# Reworking a nanobody against a Cloacibacillus carrier domain-containing protein

Our target is a carrier domain-containing protein from Cloacibacillus.

Here is the target sequence: MDTKQFIEELAEILEADPTTLTLDSDFRESADYWSSLTGFSILIFMQDRCGVNVPVDDFLEMHTVGDLYKAASKEGE

And here is the starting nanobody, numbered sequentially like the target: EVQLVESGGGVVQPGGSLRLSCAASGSISSSDPMAWYRQAPGKQRELVALIDYDGASKSADSVKGRFTISRVNAKDTVYLQMNSLRPEDTALYYCYMVRIVGGLLVTYWGQGTLVTVSS

The predicted pose of the binder on its target:
């Protein structure tokens, strides 16, 4: 999945403006409303759309959209 | 083992309404989110709506204002109220549940219930 597509789909989950979201953006701060359901939605997105099962402990240490994108690319796809 | 059974699918005209039900049974954790997905022929499946135990929910932009997810915890049942149905809503609708097992996200899926929106 390329960077533009990743940002667009993630922005939908965050209910954020995709034109302002970048790889340097903090995804929790960029969310319109952050809740545990937002976190689950991101993990589901990573598994379903990116083919990556991100360990919850690793996810809790991630801060930027770029952190997520890097993890999404590690499956060698 | 968790078992999910969907019902309520059928054939409806554009502009119509349907209510899908998903009954959960087996070893259910009351804290796990539940969701509806759909898959039309030849398309990737997509998340329709997600709800947590406390009733907080999220839904896809394509269905906002038309579909409402709800949950009755005493019945271990989640519902999807679908209003203002359109032909593009035609799909196999799956109930699913999400659980964290050993620090990893695990999903459980039902068999699906078919919704056809056609004149």
């Amino acid at each position: 999945m390329d960077t533009k597509q990743f940002i667009e789909e993630l922005a939908e989950i965050l209910e954020a403006d995709p034109t302002t979201l970048t790889l340097d953006s903090d995804f929790r701060e960029s969310a319109d409303y952050w809740s545990s359901l937002t976190g689950f939605s991101i993990l589901i997105f990573m598994q379903d759309r990116c083919g990556v099962n991100v360990p919850v402990d690793d996810f809790l240490e991630m801060h930027t959209v770029g952190d997520l994108y890097k993890a999404a690319s590690k499956e060698g796809e | 083992e968790v078992q999910l059974v969907e019902s309520g699918g059928g054939v409806v005209q554009p502009g119509g309404s349907l209510r899908l039900s998903c009954a959960a049974s087996g070893s259910i954790s009351s804290s796990d989110p539940m969701a509806w997905y759909r898959q039309a022929p030849g398309k990737q499946r997509e998340l329709v709506a997600l709800i947590d135990y406390d009733g907080a929910s999220k839904s896809a932009d394509s269905v906002k204002g038309r579909f409402t997810i709800s949950r009755v915890n005493a019945k271990d049942t989640v519902y999807l109220q679908m209003n203002s149905l359109r032909p593009e809503d035609t799909a196999l609708y799956y109930c699913y549940m999400v659980r964290i097992v050993g620090g990893l996200l695990v999903t459980y899926w039902g068999q699906g219930t078919l919704v056809t929106v056609s004149s």

Every structure is computed, and so is every verdict on whether a swap strengthens, weakens or preserves binding; nothing is measured.

## I100W

Let's begin in the binder's CDR3, where Ile100 rests against the target's Phe40 and Val56, and swap it for tryptophan. For this candidate, the interface is predicted to bind worse. No reliable pose emerges, so we can only infer that the broad indole is too bulky here. The starting design remains our baseline.

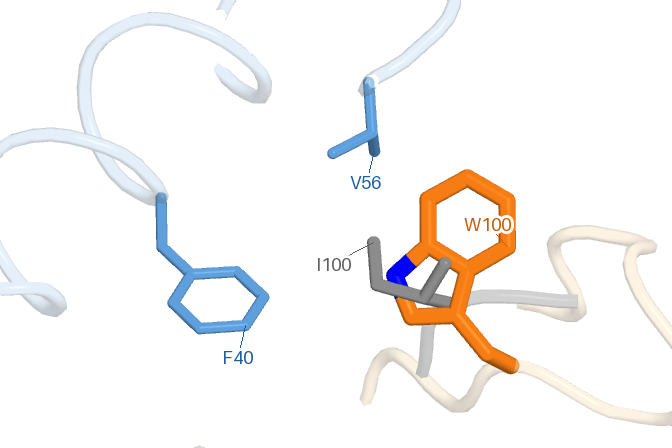
I100W is overlaid on the earlier pose near Phe40 and Val56, with the old side chain gray, the new one orange and target residues blue. Throughout, dashed lines are the polar contacts of just the one model drawn; a bond that most other predictions lack is treated as absent in the text.

## S57Y, L104G and L105F

The binder's Ser57, in CDR2, grazes the target's Leu37. In CDR3, Leu104 lies against the target's Asn53 and Pro55, while Leu105 contacts Leu43 and Ile44 and hydrogen-bonds through its backbone to Gln47 and Asn53. We change all three, and the predicted outcome is a decline. The complex is too uncertain to read. Losing both leucines may undermine CDR3's grip, but we can't single out a swap, and none is kept.

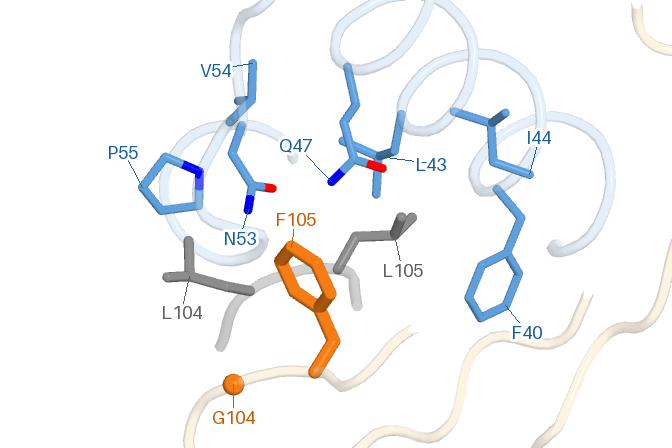
L105F and L104G are overlaid on the earlier pose, beside target residues including Leu43, Ile44 and Pro55.

## Y96M

Now take the binder's Tyr96, at the base of CDR3, which leans on the target's Ile44. Y96M yields a binder predicted to be tighter. Methionine touches that same isoleucine, so the contacts alone don't explain the gain; perhaps a flexible, nonpolar chain fits it more comfortably than a rigid ring. Met96 joins the baseline.

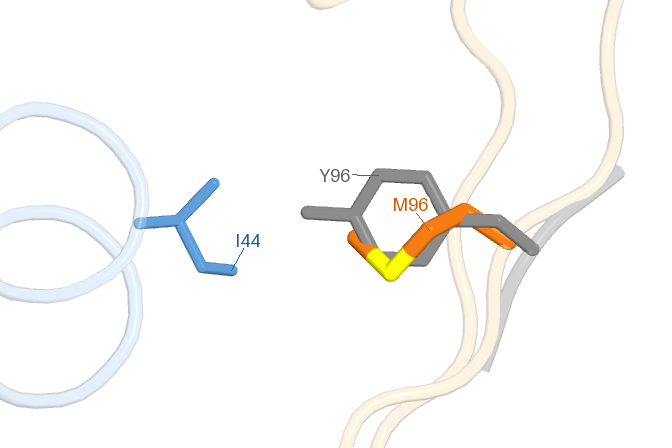
Y96M is shown with the target's Ile44.

## D52N, M96A and L105W

The binder's Asp52, in CDR2, brushes the target's Ser36 and Leu37. Met96 covers Ile44, and Leu105 meets Leu43, Ile44 and Gln47. With all three swapped, predicted affinity worsens sharply. We get no trustworthy pose. Alanine may leave a gap and tryptophan may crowd the target's helix, though their effects can't be separated from that of the lost charge. The baseline stands.

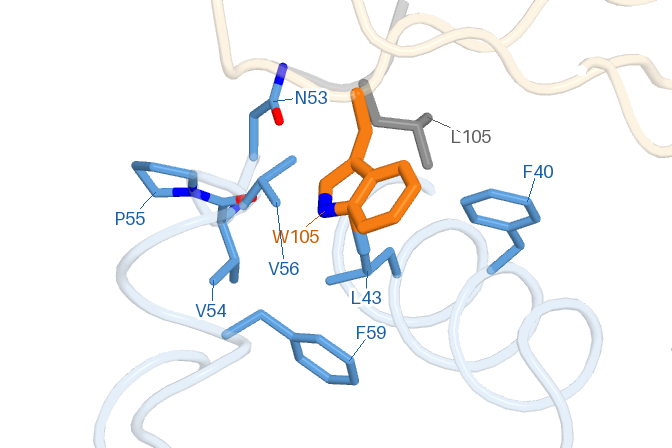
L105W is shown among target residues including Phe40, Leu43 and Val56.

## P33I, K58G and V98L

Here the binder's Pro33, in CDR1, touches the target's Phe40, and Val98, in CDR3, touches Phe40 and Ile44. Lys58, in CDR2, forms a salt bridge to the target's Glu15, hydrogen-bonds to the Ile13 backbone and lies along Leu37. This candidate is predicted to bind far worse, and its placement is uncertain. Glycine can do none of the lysine's jobs, and leucine may crowd position 98, but either explanation is a guess. We drop all three.

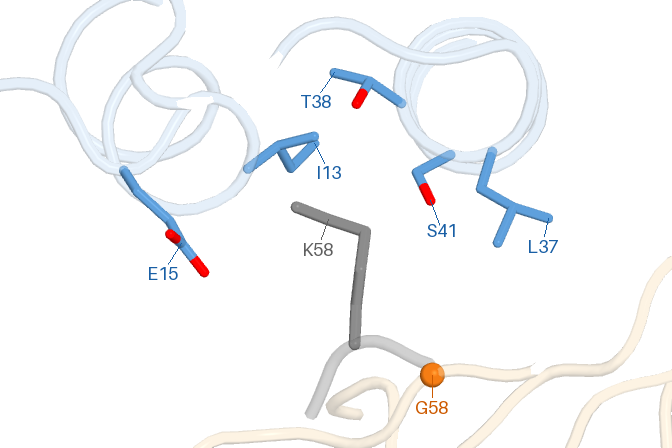
K58G is shown with target residues including Ile13, Glu15 and Leu37.

## D52E, S57G and L104I

The binder's Asp52 and Ser57 both skim the target around Leu37, while Leu104 sits against Asn53 and Pro55. We make these three swaps, and the computed outcome is a steep decline. They look mild, yet no dependable pose results. Glycine might loosen CDR2, or branching near the backbone might disturb CDR3; we have no contacts to tell us. We keep the baseline.

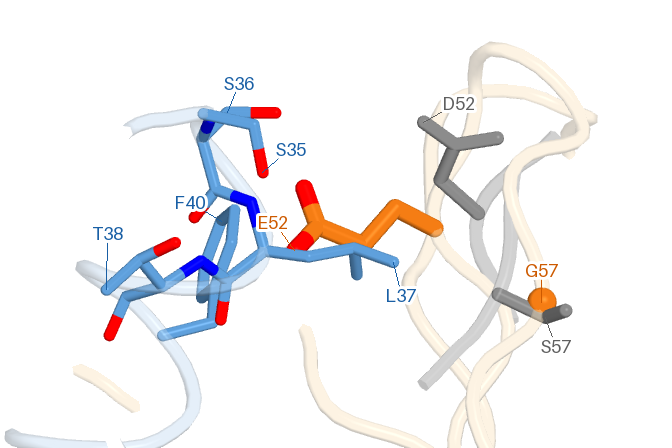
D52E and S57G are overlaid on the earlier pose, near target residues including Ser36 and Leu37.

## A56N

Staying in CDR2, the binder's Ala56 makes only glancing contact with the target's Leu37. A56N gives a binder predicted to match the baseline. Asparagine's contact is just as faint, which suggests a position on the rim where an amide has little to gain or lose. Alanine stays.

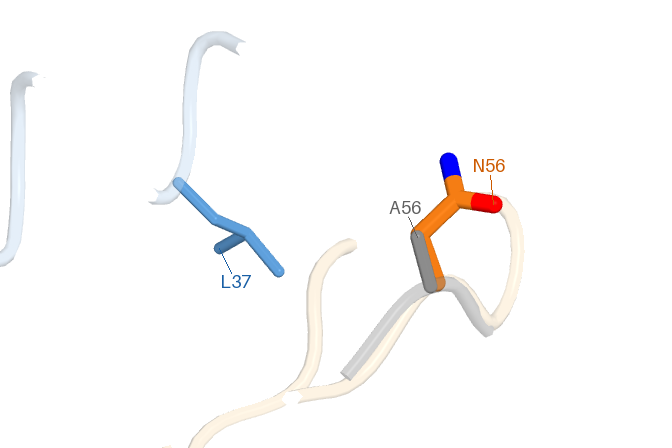
A56N is shown with the target's Leu37.

## P33L, G103H and T107P

The binder's Pro33 meets the target's Phe40. In CDR3, Gly103 shares a backbone hydrogen bond with the target's Val56, and Thr107 hydrogen-bonds to Gln47. Swap all three, and predicted affinity is roughly maintained. The pose, however, changes. Leu33 reaches Ser36, Leu37 and Phe40, His103 has no lasting partner, and Pro107 lands on Val56. New packing may be offsetting lost hydrogen bonds. We carry none of this forward.

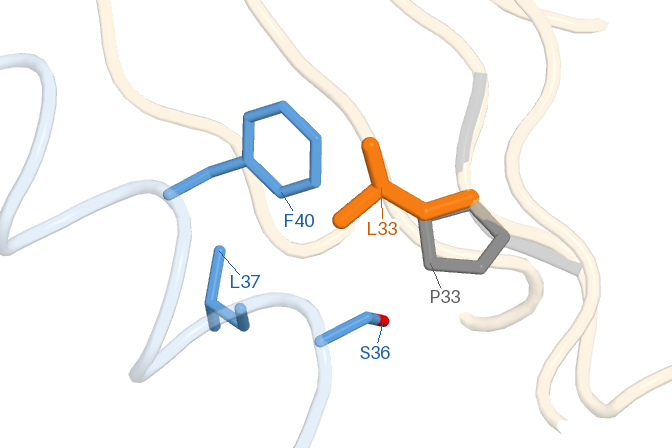
P33L is shown near the target's Ser36, Leu37 and Phe40, with the old binder overlaid on the new pose.

## T107Q

What about changing only the binder's Thr107, with its hydrogen bond to the target's Gln47? For T107Q, the interface is predicted to bind better. Glutamine bonds to both Gln47 and Asp48, so its longer reach is the likely advantage.

Other contacts shift too. The binder's Leu105 gains Phe40, and Lys58 trades its Glu15 salt bridge for a hydrogen bond to Thr38. Its Gln44 lets go of the target's Arg49, and its Asp61 moves away from the like-charged Glu12. Gln107 enters the baseline.

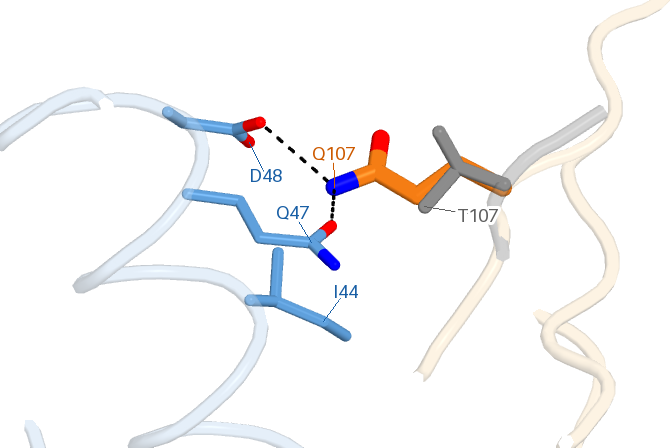
T107Q is shown with the target's Ile44, Gln47 and Asp48.

## P33D

We return to the binder's Pro33, against the target's Phe40, and put in aspartate. The predicted outcome is a large decline. The binder adopts a different pose, with Asp33 hydrogen-bonding to Ser36 in place of the ring contact. That bond probably can't repay the cost of bringing a charge to a hydrophobic surface. We discard the swap.

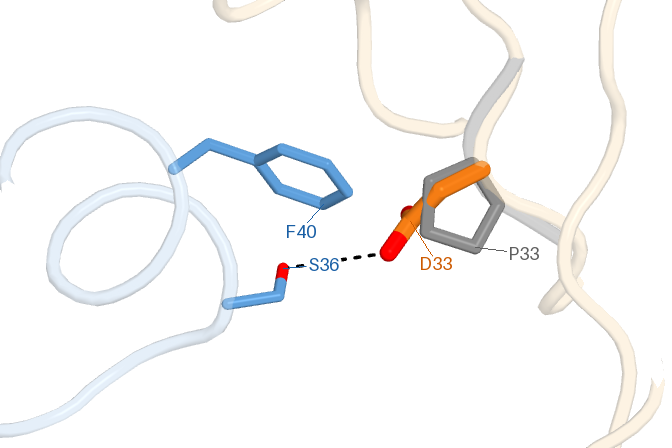
P33D is shown near the target's Ser36 and Phe40, with the old binder overlaid on the new pose.

## S57T

The binder's Ser57 just grazes the target's Leu37. S57T yields a binder predicted to be equivalent to the baseline. Threonine also only grazes Leu37, so its extra methyl apparently finds little to do. The binder's Lys58 switches from Thr38 back to Ile13 and Glu15, and Asp61 again approaches Glu12, with no net effect. We keep serine.

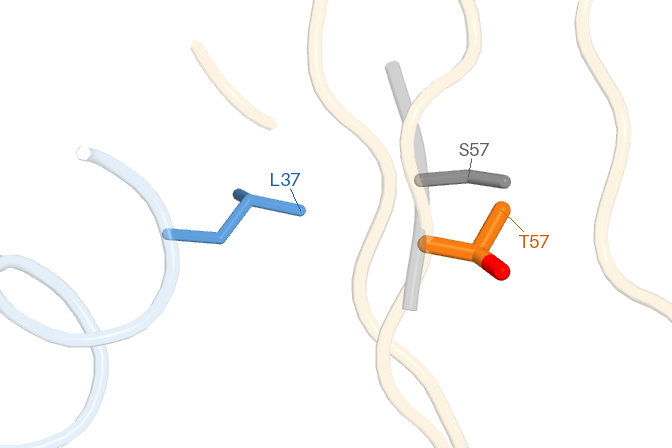
S57T is shown with the target's Leu37.

## P33N, L50Y and S57G

This candidate changes the binder's Pro33, beside the target's Phe40, along with Leu50 in CDR2, which presses on Leu37, and Ser57, which skims it. Predicted affinity worsens. Asn33 and Tyr50 keep those partners, but Gly57 loses touch. The binder's Asp52 and Lys58 also leave Leu37, and Lys58 releases Thr38. CDR2 seems to sit less snugly, though we can't assign that to one swap. The baseline holds.

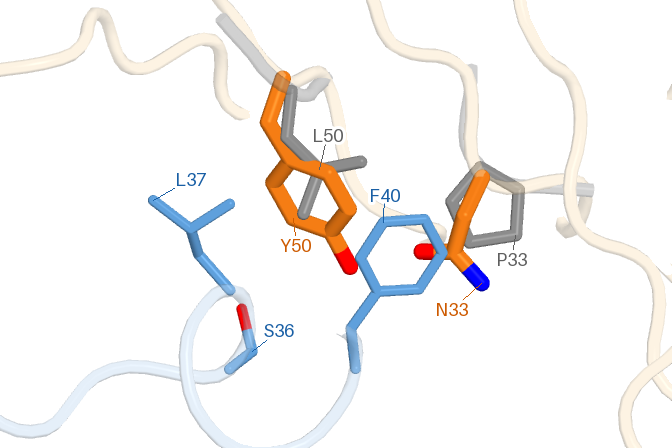
L50Y and P33N are shown near the target's Ser36, Leu37 and Phe40, with the old binder overlaid on the new pose.

## P33L

Now we try leucine by itself in place of the binder's Pro33, the neighbor of the target's Phe40. This candidate is predicted to bind about the same. Leu33 reaches Leu37 as well as Phe40, but the binder's Leu50 loses Leu37, Leu105 loses Ile44, and Lys58 moves from Thr38 to Ile13. A larger nonpolar residue seems acceptable here, with gains and losses canceling. Proline stays in the baseline.

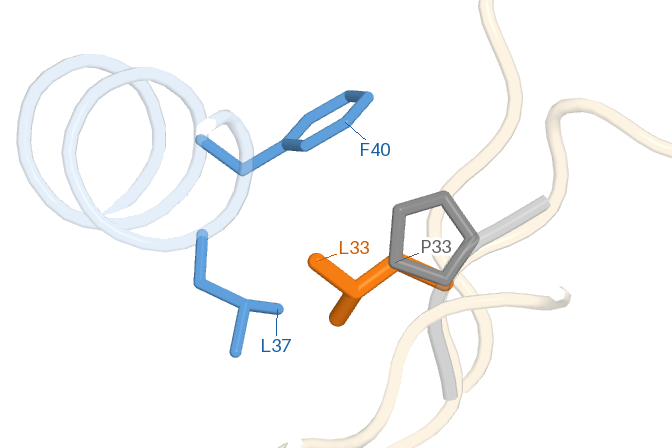
P33L is shown with the target's Leu37 and Phe40.

## V98A

The binder's Val98 sits against the target's Phe40 and Ile44. We trim it to alanine, and the predicted outcome is an improvement. Ala98 itself only brushes Ile44, so look at the surroundings. The binder's framework Tyr37 now touches and hydrogen-bonds to the target's Asp48, and Leu50 meets Ser41, although Asp52 loses Leu37 and Lys58 loses its bond to Thr38. A smaller side chain plausibly lets the surfaces settle together. We carry Ala98 forward.

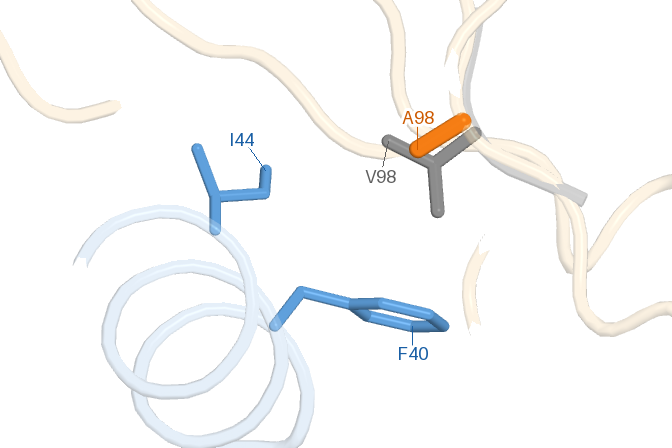
V98A is shown with the target's Phe40 and Ile44.

## L105R

The binder's Leu105 now nestles among the target's Phe40, Leu43, Ile44 and Gln47, with a backbone hydrogen bond to Gln47. L105R yields a binder predicted to be far looser. No credible pose remains, and burying a charge among those mostly nonpolar side chains is the likely problem. Recall that the candidates with aromatic rings here also fared poorly, though alongside other swaps. Leucine stays.

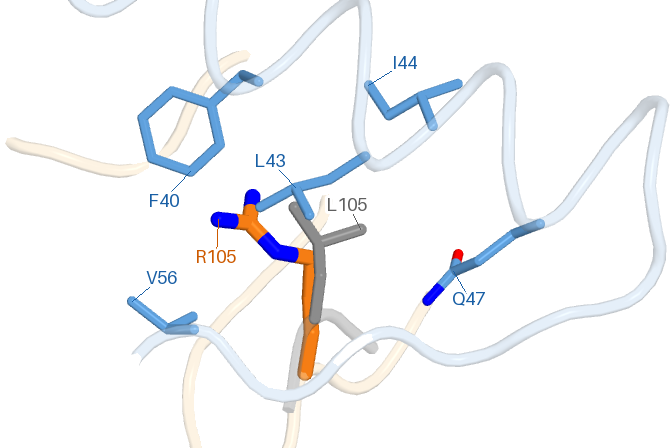
L105R is overlaid on the earlier pose, beside target residues including Phe40, Leu43 and Ile44.

## A98Y

The binder's Ala98 lightly touches the target's Ile44, and we swap it for tyrosine. Predicted affinity falls steeply. Tyr98 makes fuller contact with Ile44, but packing is lost between the binder's Tyr37 and Asp48, Leu50 and Ser41, and Lys58 and Thr38. The ring probably props the interface open. That fits alanine beating valine, and the poor showing of the candidate containing V98L. We keep alanine.

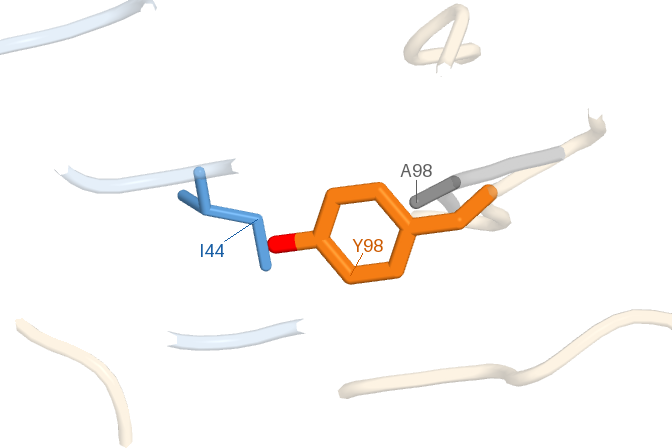
A98Y is shown with the target's Ile44.

## S29F, P33I and I100L

In the binder's CDR1, Ser29 has no persistent target contact and Pro33 touches the target's Phe40; in CDR3, Ile100 touches Phe40 and Val56. With these three swaps, the interface is predicted to bind better.

Ile33 spans Leu37, Phe40 and Ile44, Leu100 keeps only Phe40, and Phe29 stays clear of the target. Meanwhile the binder's Leu50 loses Leu37 and Ile44, and Leu105 loses Ile44. Broader coverage by Ile33 is a tempting explanation, but the swap is never tested alone, and it appeared earlier in a poor candidate with K58G and V98L. All three join the baseline.

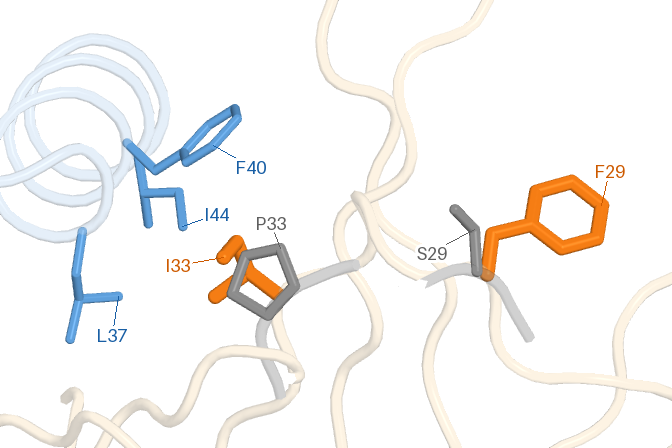
P33I and S29F are shown with the target's Leu37, Phe40 and Ile44.

## L100N

The binder's Leu100 rests on the target's Phe40. We change it to asparagine, and the predicted outcome is a large decline. Asn100 holds no stable contact, and the binder's Asp61 stops touching Glu12. An amide is probably a poor partner for that ring. Together with the tryptophan result, this points to a medium-sized aliphatic residue here, and we retain leucine.

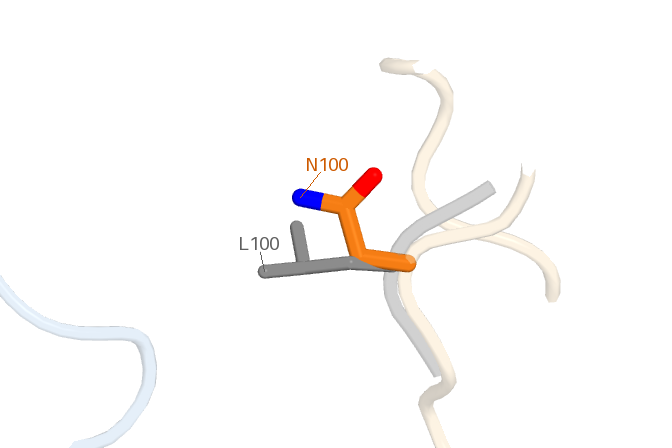
L100N is shown with the old binder overlaid on the new pose, and no target residue near enough to draw.

## What this target wants

Our best design carries S29F, P33I, Y96M, V98A, I100L and T107Q. Its interface is confidently modelled, and it is predicted to bind far better than the start.

Here is its sequence: EVQLVESGGGVVQPGGSLRLSCAASGSIFSSDIMAWYRQAPGKQRELVALIDYDGASKSADSVKGRFTISRVNAKDTVYLQMNSLRPEDTALYYCMMARLVGGLLVQYWGQGTLVTVSS

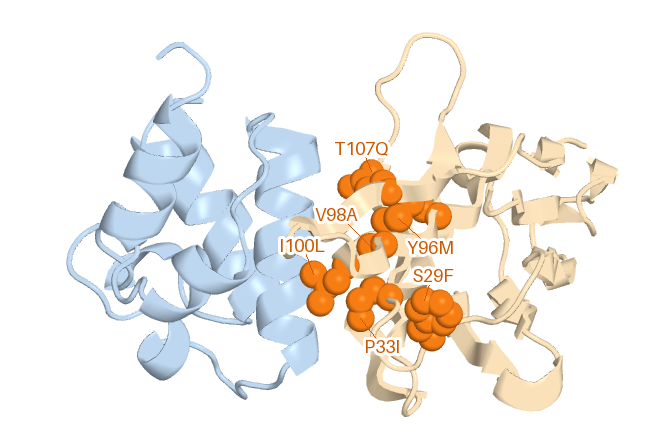
The final complex shows the target in pale blue, the binder in pale orange and the changed side chains as orange spheres.

The predictions favor covering the target's helical patch of Leu37, Phe40, Leu43 and Ile44 with moderately sized nonpolar side chains. The binder does this with Ile33, Met96, Leu100 and Leu105. Position 98 does best kept small, apparently so that the surrounding residues can reach the target.

Around that core, the predictions favor Gln107 bonding to the target's Gln47 and Asp48, with the binder's Tyr37 also engaging Asp48. The best design retains Gly103's backbone bond to Val56, Leu104 against Asn53 and Pro55, and Lys58 beside Ile13 and Glu15, although none of these is tested alone. Binder positions 56 and 57 tolerate the modest swaps tried singly.

What the predictions disfavor is charge at binder positions 33 and 105, a small polar residue at 100, and large rings at 98 or 100. Judge each side chain by the whole interface, because a fuller contact at one position can cost its neighbors theirs.